The target is the ENTH domain of Epsin-2 from Saccharomyces cerevisiae: NMMKGYSSTQVLVRDATANDSRTPSIDTLDDLAQRSYDSVDFFEIMDMLDKRLNDKGKYWRHVAKSLTVLDYLVRFGSENCVLWCRENFYVIKTLREFRHENESGFDEGQIIRVKAKELVSLLNDEERLREER

Our starting binder is an antibody Fv: VH: QVQLVESGGGLIQPGGSLRLSCAASGFTFSDYSMSWVRQAPGKGLEWVSVIYDEGSTNYADSVKGRFTISRDNSKNTLYLQMNSLRAEDTAVYYCARLGFWGDDSGYWGQGTLVTVSS VL: QSALTQPPSASGSPGQSVTISCTGTSSDVGGFSYFSWYQQHPGKAPKLMIYEDDERASGVPDRFSGSKSGNTASLTVSGLQAEDEADYYCSSFDVRRGIFVFGGGTKLTVL

This is the structural model for those sequences.
Amino acid sequence: NMMKGYSSTQVLVRDATANDSRTPSIDTLDDLAQRSYDSVDFFEIMDMLDKRLNDKGKYWRHVAKSLTVLDYLVRFGSENCVLWCRENFYVIKTLREFRHENESGFDEGQIIRVKAKELVSLLNDEERLREER
Amino acid sequence: QVQLVESGGGLIQPGGSLRLSCAASGFTFSDYSMSWVRQAPGKGLEWVSVIYDEGSTNYADSVKGRFTISRDNSKNTLYLQMNSLRAEDTAVYYCARLGFWGDDSGYWGQGTLVTVSS
Amino acid sequence: QSALTQPPSASGSPGQSVTISCTGTSSDVGGFSYFSWYQQHPGKAPKLMIYEDDERASGVPDRFSGSKSGNTASLTVSGLQAEDEADYYCSSFDVRRGIFVFGGGTKLTVL
Repeated sequence: NMMKGYSSTQVLVRDATANDSRTPSIDTLDDLAQRSYDSVDFFEIMDMLDKRLNDKGKYWRHVAKSLTVLDYLVRFGSENCVLWCRENFYVIKTLREFRHENESGFDEGQIIRVKAKELVSLLNDEERLREER
Repeated sequence: QVQLVESGGGLIQPGGSLRLSCAASGFTFSDYSMSWVRQAPGKGLEWVSVIYDEGSTNYADSVKGRFTISRDNSKNTLYLQMNSLRAEDTAVYYCARLGFWGDDSGYWGQGTLVTVSS
Repeated sequence: QSALTQPPSASGSPGQSVTISCTGTSSDVGGFSYFSWYQQHPGKAPKLMIYEDDERASGVPDRFSGSKSGNTASLTVSGLQAEDEADYYCSSFDVRRGIFVFGGGTKLTVL
């Protein structure tokens, strides 16, 4: 939905998870992590991530980049990011079985499965997660 | 080709136990979550249980505490241990690979009949 | 508790179109994953027809189509043929509970 008046936080998370070949920069990830401590910004970030984690296979970059952002937020953002992942654990867990191939048969879903597996592993290891934070 | 073949169904008295097996082939079994789905005679499909690729499980409320799903990845086999069987457990039991995201999973075995009757 | 509600029956004449609905009890977008549709002929195992809300499974004729609007998924069968007479089930994954859910089924009769 392309509505007028996207906030600066909404623009930032949309850019970080855009359907293109760019990789979100560390500066962008740091900015989102800092913003995650504000309740309004937190909601805007997670709302967009939730939407893009649920995107179809042709928008696999939305899914892949959303996992990248989420992994960063779990490590360096507000603890509310960890709680959000706990409440939405089955979305992340089932993305370990995400499947998508392009017209040439290339497995575009593999990176998503890898990222989902790594995030689930981190979320299940409370000692490691505490250390990373 | 994905193939799922159930076995172990039969006639059992209430309170009894049965173990169903499902032999899987045509895919890397250990990479996928697997489910049991049942269908009572003349009724609709009822999901029973899932076991995820890493071994965690979930169950329908109607069978929780009585049924145990398990897998042996070295044998490409899915199991359902059914204890304390009741008449309402009478159904055809299907082994299924159900998809979550972005794949055309939805493979089913032929089913095995479990009849719970005095 | 979210349930998927389907009409118990539907009918159409050969060549016509029939649409079968599947409605969740919650309008929360994050409550269900993609919807799938299964066809089941008597005595047979279910067969996947539609996955990812609107993608046809391999070998499924293009007269079968799926769509989703809000919390309602729809299966449309156009150009109805005698072999389309079967039971049809919608299904989805309840992401909050971590369980699969099936609708109650719709018996499609070709008149």

The site spans two helix-and-loop stretches of the target. One presents N54, D55 and K56. The other runs from Y90 to R99, where a patch including V91, T94 and F98 lies among the charges of K93, R96, E97 and R99.

Binder residues carry HC or LC for the heavy or light chain, and untagged residues are the target's. Numbering is sequential along each chain. Each variant is built on, and compared with, the best design so far, which we call the template. All structures and binding changes here are computed predictions, not measurements.

We begin with HC S33E plus LC R96Q. Predicted direction of binding: sharply downward. In the template, HC S33 in CDR-H1 hydrogen-bonds to E97 through both backbone and side chain, while LC R96 in CDR-L3 only grazes Y90. The variant cannot be placed reliably. A glutamate facing E97 would plausibly be repelled, though the mutations are not tested separately.

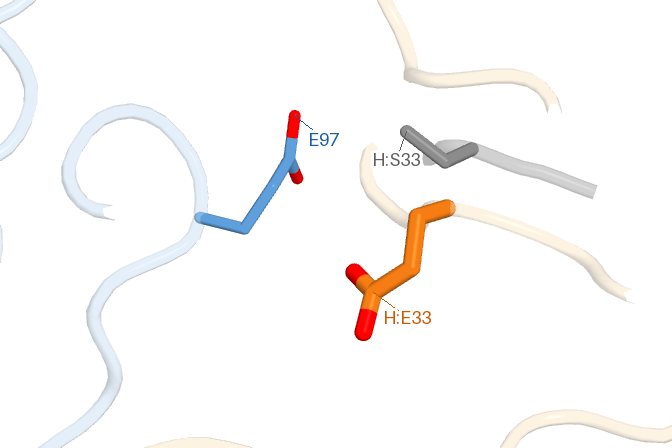
HC S33E beside target E97, with the old side chain in gray, the new one in orange and target residues in blue. In every panel, a dashed line is a polar contact in that particular model; the text goes by what most predictions agree on, which may be fewer bonds.

Next we assess HC D31S with HC E54K; this variant is predicted to bind far less strongly than the template. HC D31 is peripheral, but HC E54 in CDR-H2 forms salt bridges with K93 and R96. No dependable structure emerges, so we can only suspect the lysine, which brings a positive charge to those basic residues.

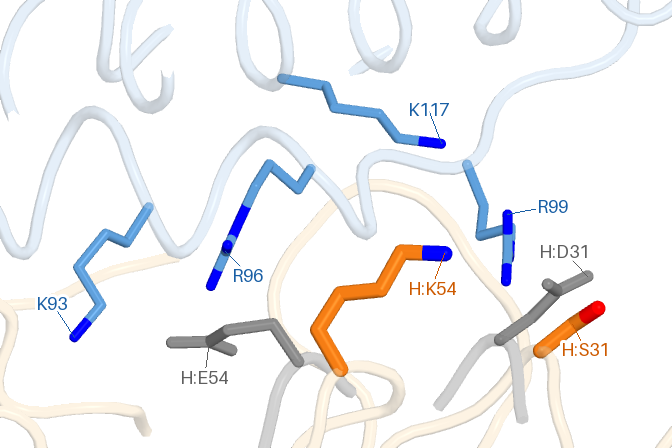
HC E54K and HC D31S, with target K93, R96, R99 and K117.

HC S56G together with LC F93D appears, in the prediction, to impair binding severely. These mutations remove a hydroxyl that bonds to K93 and a ring that rests against Y90 and T94. Either loss could matter, and the new binding geometry is uncertain.

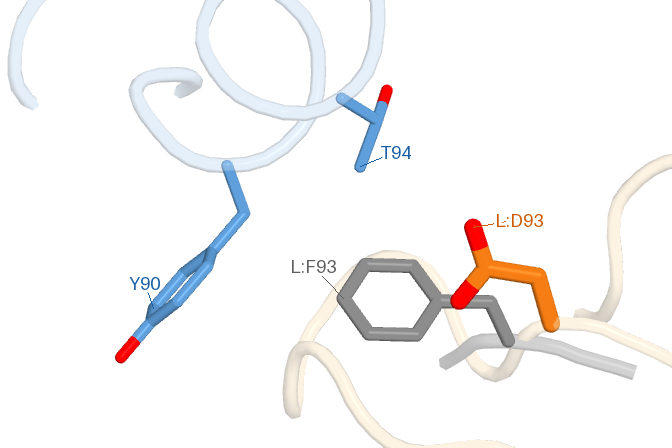
LC F93D, with target Y90 and T94.

The HC E54D variant is predicted to engage the target more strongly than the template does. Aspartate keeps the salt bridges to K93 and R96 and adds packing against R96. The shorter side chain probably holds the same charge in a snugger fit. This becomes our template.

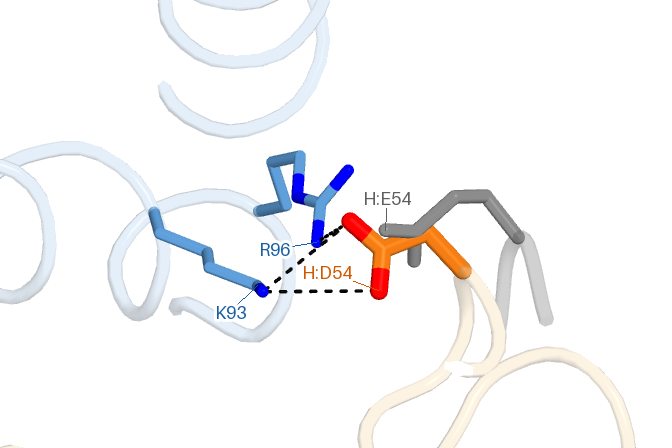
HC E54D, with target K93 and R96.

Now HC F100H, HC W101R and LC V95L: the computed verdict is a probable wash. In CDR-H3, histidine keeps the phenylalanine's contact with T94 but not with E97. Arginine gives up the tryptophan's packing on T94 and L95, lies against N54 and F98, and hydrogen-bonds to the backbone of L53 and D55. Leucine still touches V91, and LC E55 gains a salt bridge to K56. New polar contacts may offset lost packing. We keep the template.

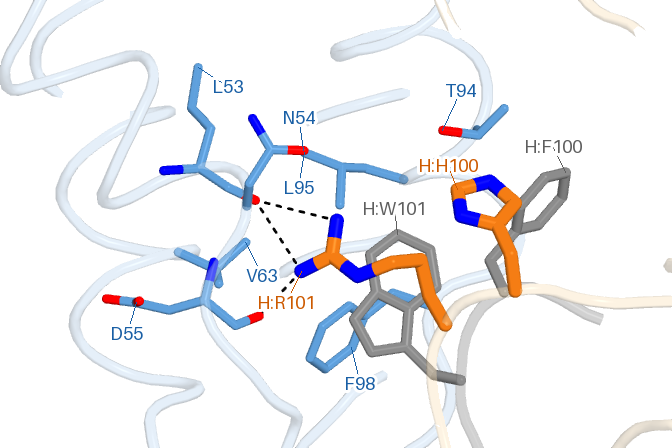
HC W101R and HC F100H, with target residues including L53, D55, T94 and F98.

Taken alone, HC N58R is expected to bind far less tightly than the template. This CDR-H2 asparagine hydrogen-bonds to Y90, whereas arginine merely leans on it. The lost bond may be the cost, perhaps along with extra positive charge near a basic stretch of the target.

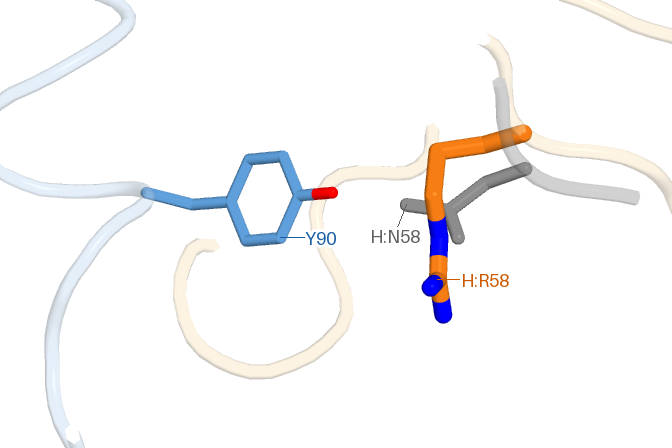
HC N58R, with target Y90.

Consider HC Y32R with HC S33D. Predicted direction: steeply downward. The template's tyrosine packs against and hydrogen-bonds to R99, and its serine bonds to E97. The variant has no trustworthy placement, but each mutation would set like charges together, arginine by R99 and aspartate by E97.

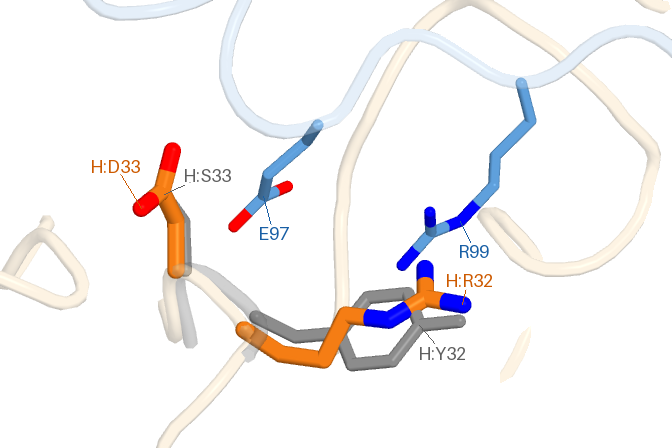
HC Y32R and HC S33D, with target E97 and R99.

We then assess HC D104K; its modelled binding is about as strong as the template's. Neither side chain makes a lasting contact from this CDR-H3 position, which probably explains why reversing the charge is tolerated. The mutation is not carried forward.

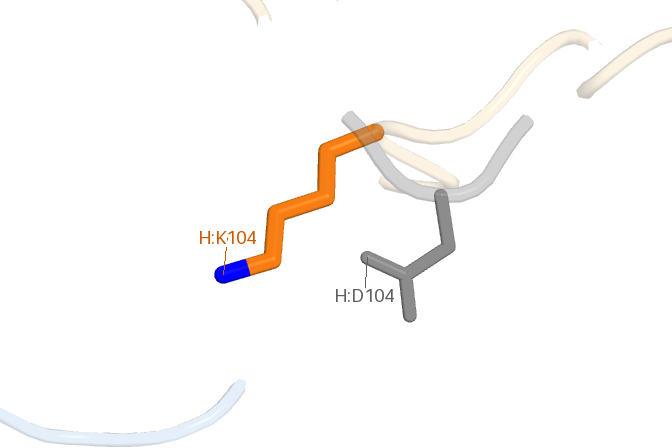
HC D104K, with no target residue near enough to draw.

LC Y34H with LC V95Y appears to improve predicted binding. In CDR-L1, the tyrosine bonds to the backbone of N54, D55 and K56; histidine retains just the N54 bond and packing on K56. In CDR-L3, the new tyrosine keeps valine's contact with V91 and also reaches N54. That wider coverage may outweigh the lost bonds, but we cannot divide the credit. Both mutations enter the template.

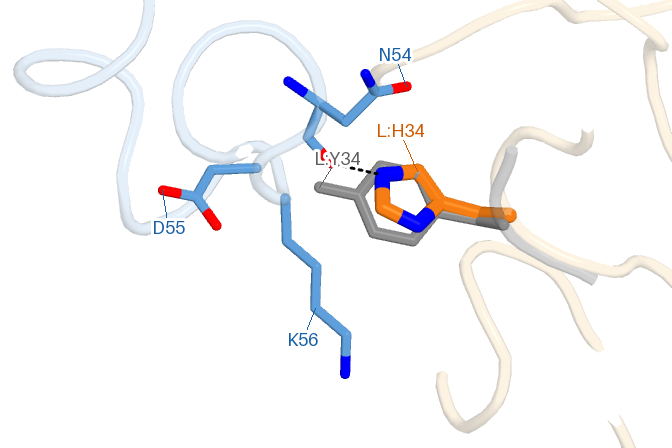
LC Y34H, with target N54, D55 and K56.

The variant carrying HC D54N, HC G102L and LC Y95S is computed to engage the target much less strongly than the template does. Asparagine loses the salt bridge to R96, and serine gives up the tyrosine's packing on N54 and V91. Elsewhere, HC Y52 slips off K93 and LC H34 off K56. New contacts from the leucine to R99 and from LC S33 to N54 apparently cannot compensate.

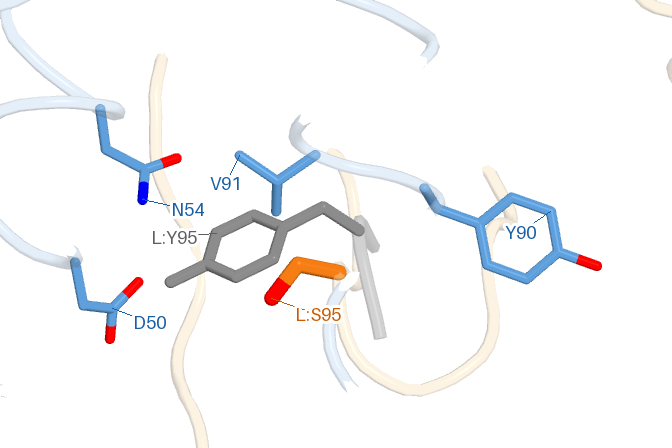
LC Y95S, with target D50, N54, Y90 and V91.

For HC S33N, HC F100L and LC D53F, the prediction is a large impairment. Asparagine still hydrogen-bonds to E97, but the backbone bond is gone. Leucine touches T94 without reaching E97, and the phenylalanine in CDR-L2, replacing an aspartate that skims K56, finds no steady partner. LC H34 also lets go of N54 and K56, although its neighbours pick up N54. A looser hold around E97 is one plausible cause.

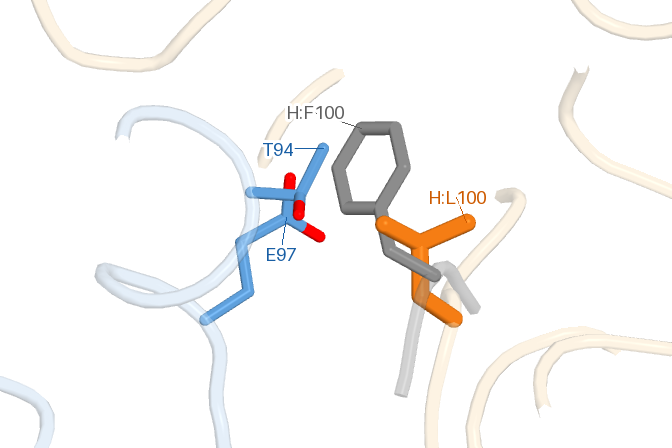
HC F100L, with target T94 and E97.

Taken together, HC Y52W, LC E52D and LC R96L may well leave binding as tight as the template's, by this prediction. Tryptophan adds T94 to the tyrosine's contacts with Y90 and K93. The shortened acid loses its hydrogen bonds to K56 and G57. Leucine forfeits the salt bridge to D50 and the hydrogen bond to N88 that LC R96 makes in the current template. Gains and losses may cancel, and the template stands.

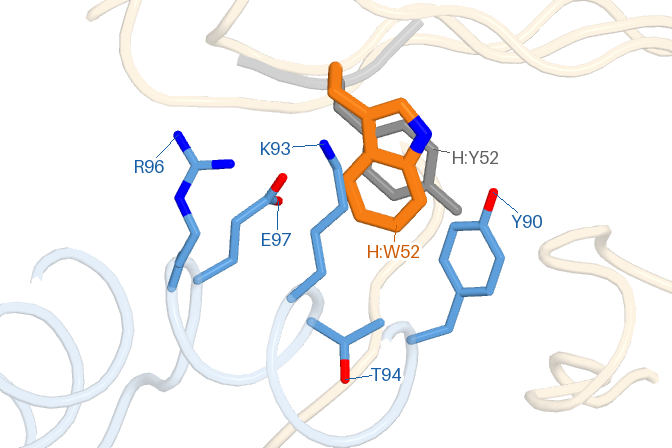
HC Y52W, with target Y90, K93, T94, R96 and E97.

Now take HC D31Q, LC Y95F and LC R96L. Predicted shift in binding: essentially none. The glutamine residue gains a backbone hydrogen bond to R99, phenylalanine keeps V91 while trading N54 for Y90, and leucine again gives up D50 and N88. This suggests that a ring can serve at LC 95 without its hydroxyl. We adopt none of these.

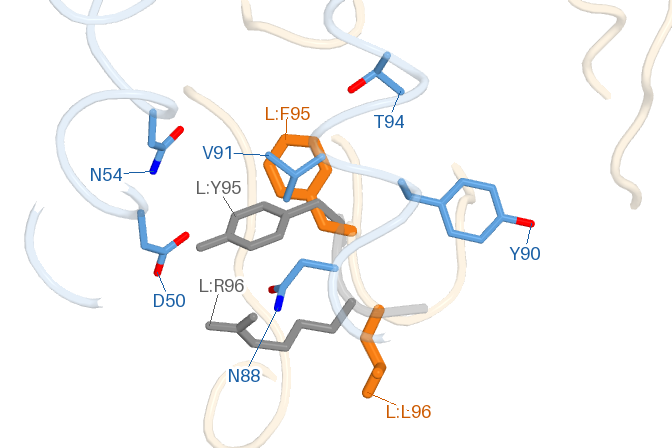
LC Y95F and LC R96L, with target D50, N54, N88, Y90, V91 and T94.

We next assess HC D53T, HC D54E and LC G98H; the variant is expected to bind far more weakly than the template. Threonine replaces an unfavourable approach to E97 with hydrogen bonds, but sacrifices a salt bridge to R96. The glutamate still pairs with R96, yet now sits near E97 itself. Histidine settles against Y90, while HC Y52 leaves Y90 and K93 and HC S33 loses its backbone bond to E97. The local gains seem to come at their neighbours' expense.

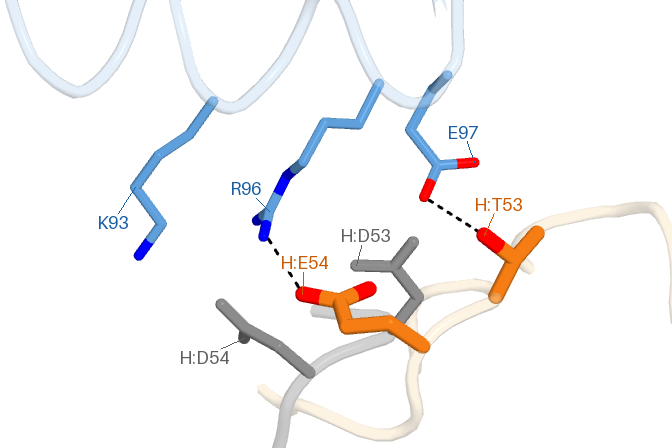
HC D54E and HC D53T, with target K93, R96 and E97.

HC F100D appears to impair modelled binding greatly. Phenylalanine lies against T94 and E97, whereas aspartate holds no stable contact, and packing by HC D54 and LC Y95 also recedes. As a single mutation, this is a clean test. The site probably favors a broad, uncharged side chain over a small acid beside E97.

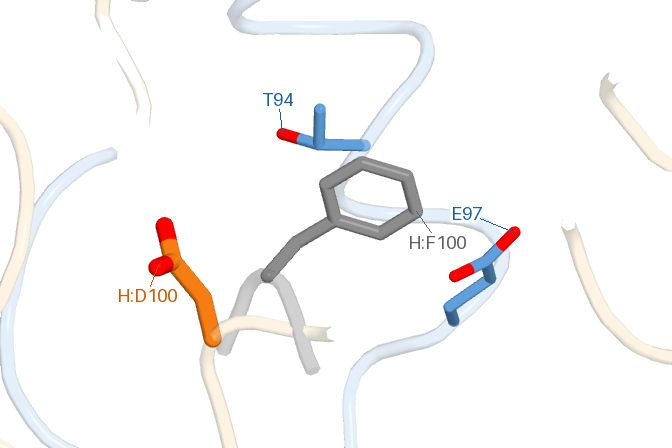
HC F100D, with target T94 and E97.

With HC Y52N, LC R96I and LC G98R, the binder is predicted to engage the target far less strongly than the template does. It sheds the ring covering Y90 and K93 and the arginine serving D50 and N88, and gains a bulky charge near Y90. There is no reliable structure to inspect. Since earlier variants tolerate leucine at LC 96, the other two mutations are the likelier causes.

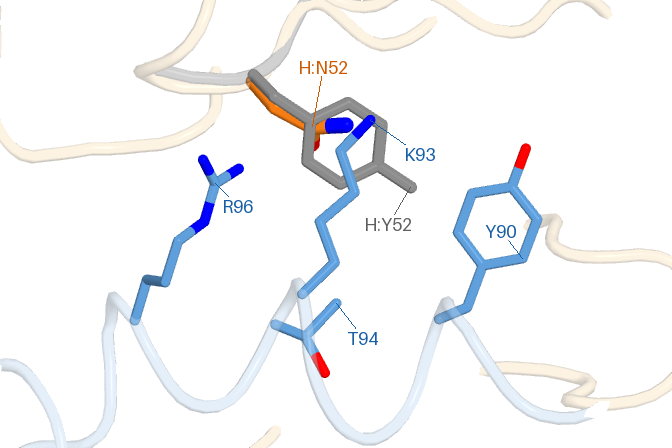
HC Y52N, laid onto the template's pose, with target Y90, K93, T94 and R96.

For HC W101Q, LC F32R and LC D94N, the computed verdict is a probable improvement. Glutamine leaves the tryptophan's contacts with T94 and L95, keeps N54 and F98, and hydrogen-bonds to the backbone of L53 and D55, much as arginine does here. Its own backbone bonds to that of R99. LC R32 replaces a phenylalanine that has no steady contact, and makes a salt bridge to D50 and a hydrogen bond to N88. LC 94 stays out of steady contact. Either set of new polar bonds could explain the gain, and all three mutations are kept.

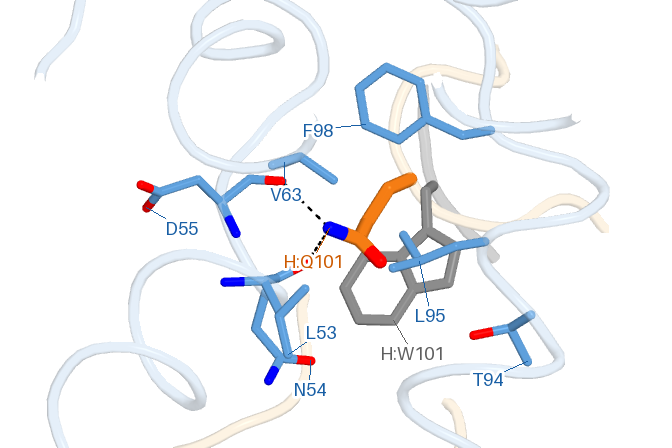
HC W101Q, with target residues including L53, N54, D55, T94 and F98.

That gives us the best design overall, predicted to bind far better than the start. It carries HC E54D and HC W101Q, with LC F32R, LC Y34H, LC D94N and LC V95Y: VH: QVQLVESGGGLIQPGGSLRLSCAASGFTFSDYSMSWVRQAPGKGLEWVSVIYDDGSTNYADSVKGRFTISRDNSKNTLYLQMNSLRAEDTAVYYCARLGFQGDDSGYWGQGTLVTVSS VL: QSALTQPPSASGSPGQSVTISCTGTSSDVGGRSHFSWYQQHPGKAPKLMIYEDDERASGVPDRFSGSKSGNTASLTVSGLQAEDEADYYCSSFNYRRGIFVFGGGTKLTVL

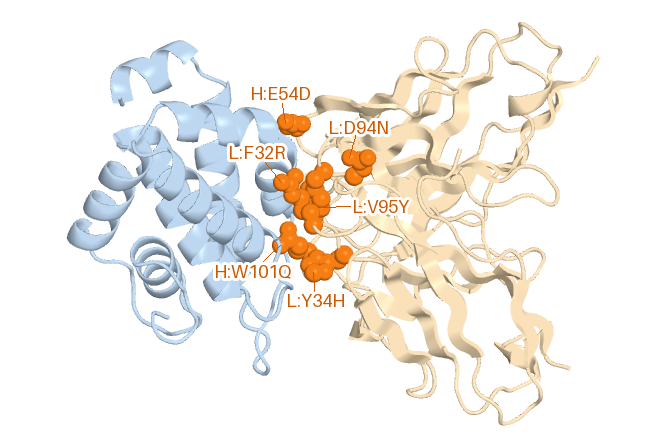
The whole final complex, with the target in pale blue, the binder in pale orange and side chains that differ from the start as orange spheres.

So what does this target want? The predictions favor acids at HC 53 and HC 54 facing R96, with aspartate preferred at HC 54. They favor small hydrogen-bonding residues nearby: serine at HC 33 for E97 and asparagine at HC 58 for Y90. Aromatic rings at HC 52, HC 100, LC 93 and LC 95 cover the surface around Y90, V91 and T94, with the clearest evidence at HC 100.

More tentatively, because these mutations come in groups, they favor a long hydrogen-bond donor at HC 101 for the L53 and D55 backbone, histidine at LC 34 by N54, and arginine at LC 32 for D50 and N88. They disfavor adding acids beside E97, placing positive charges against K93, R96 or R99, and trading the rings over that central surface for small polar side chains.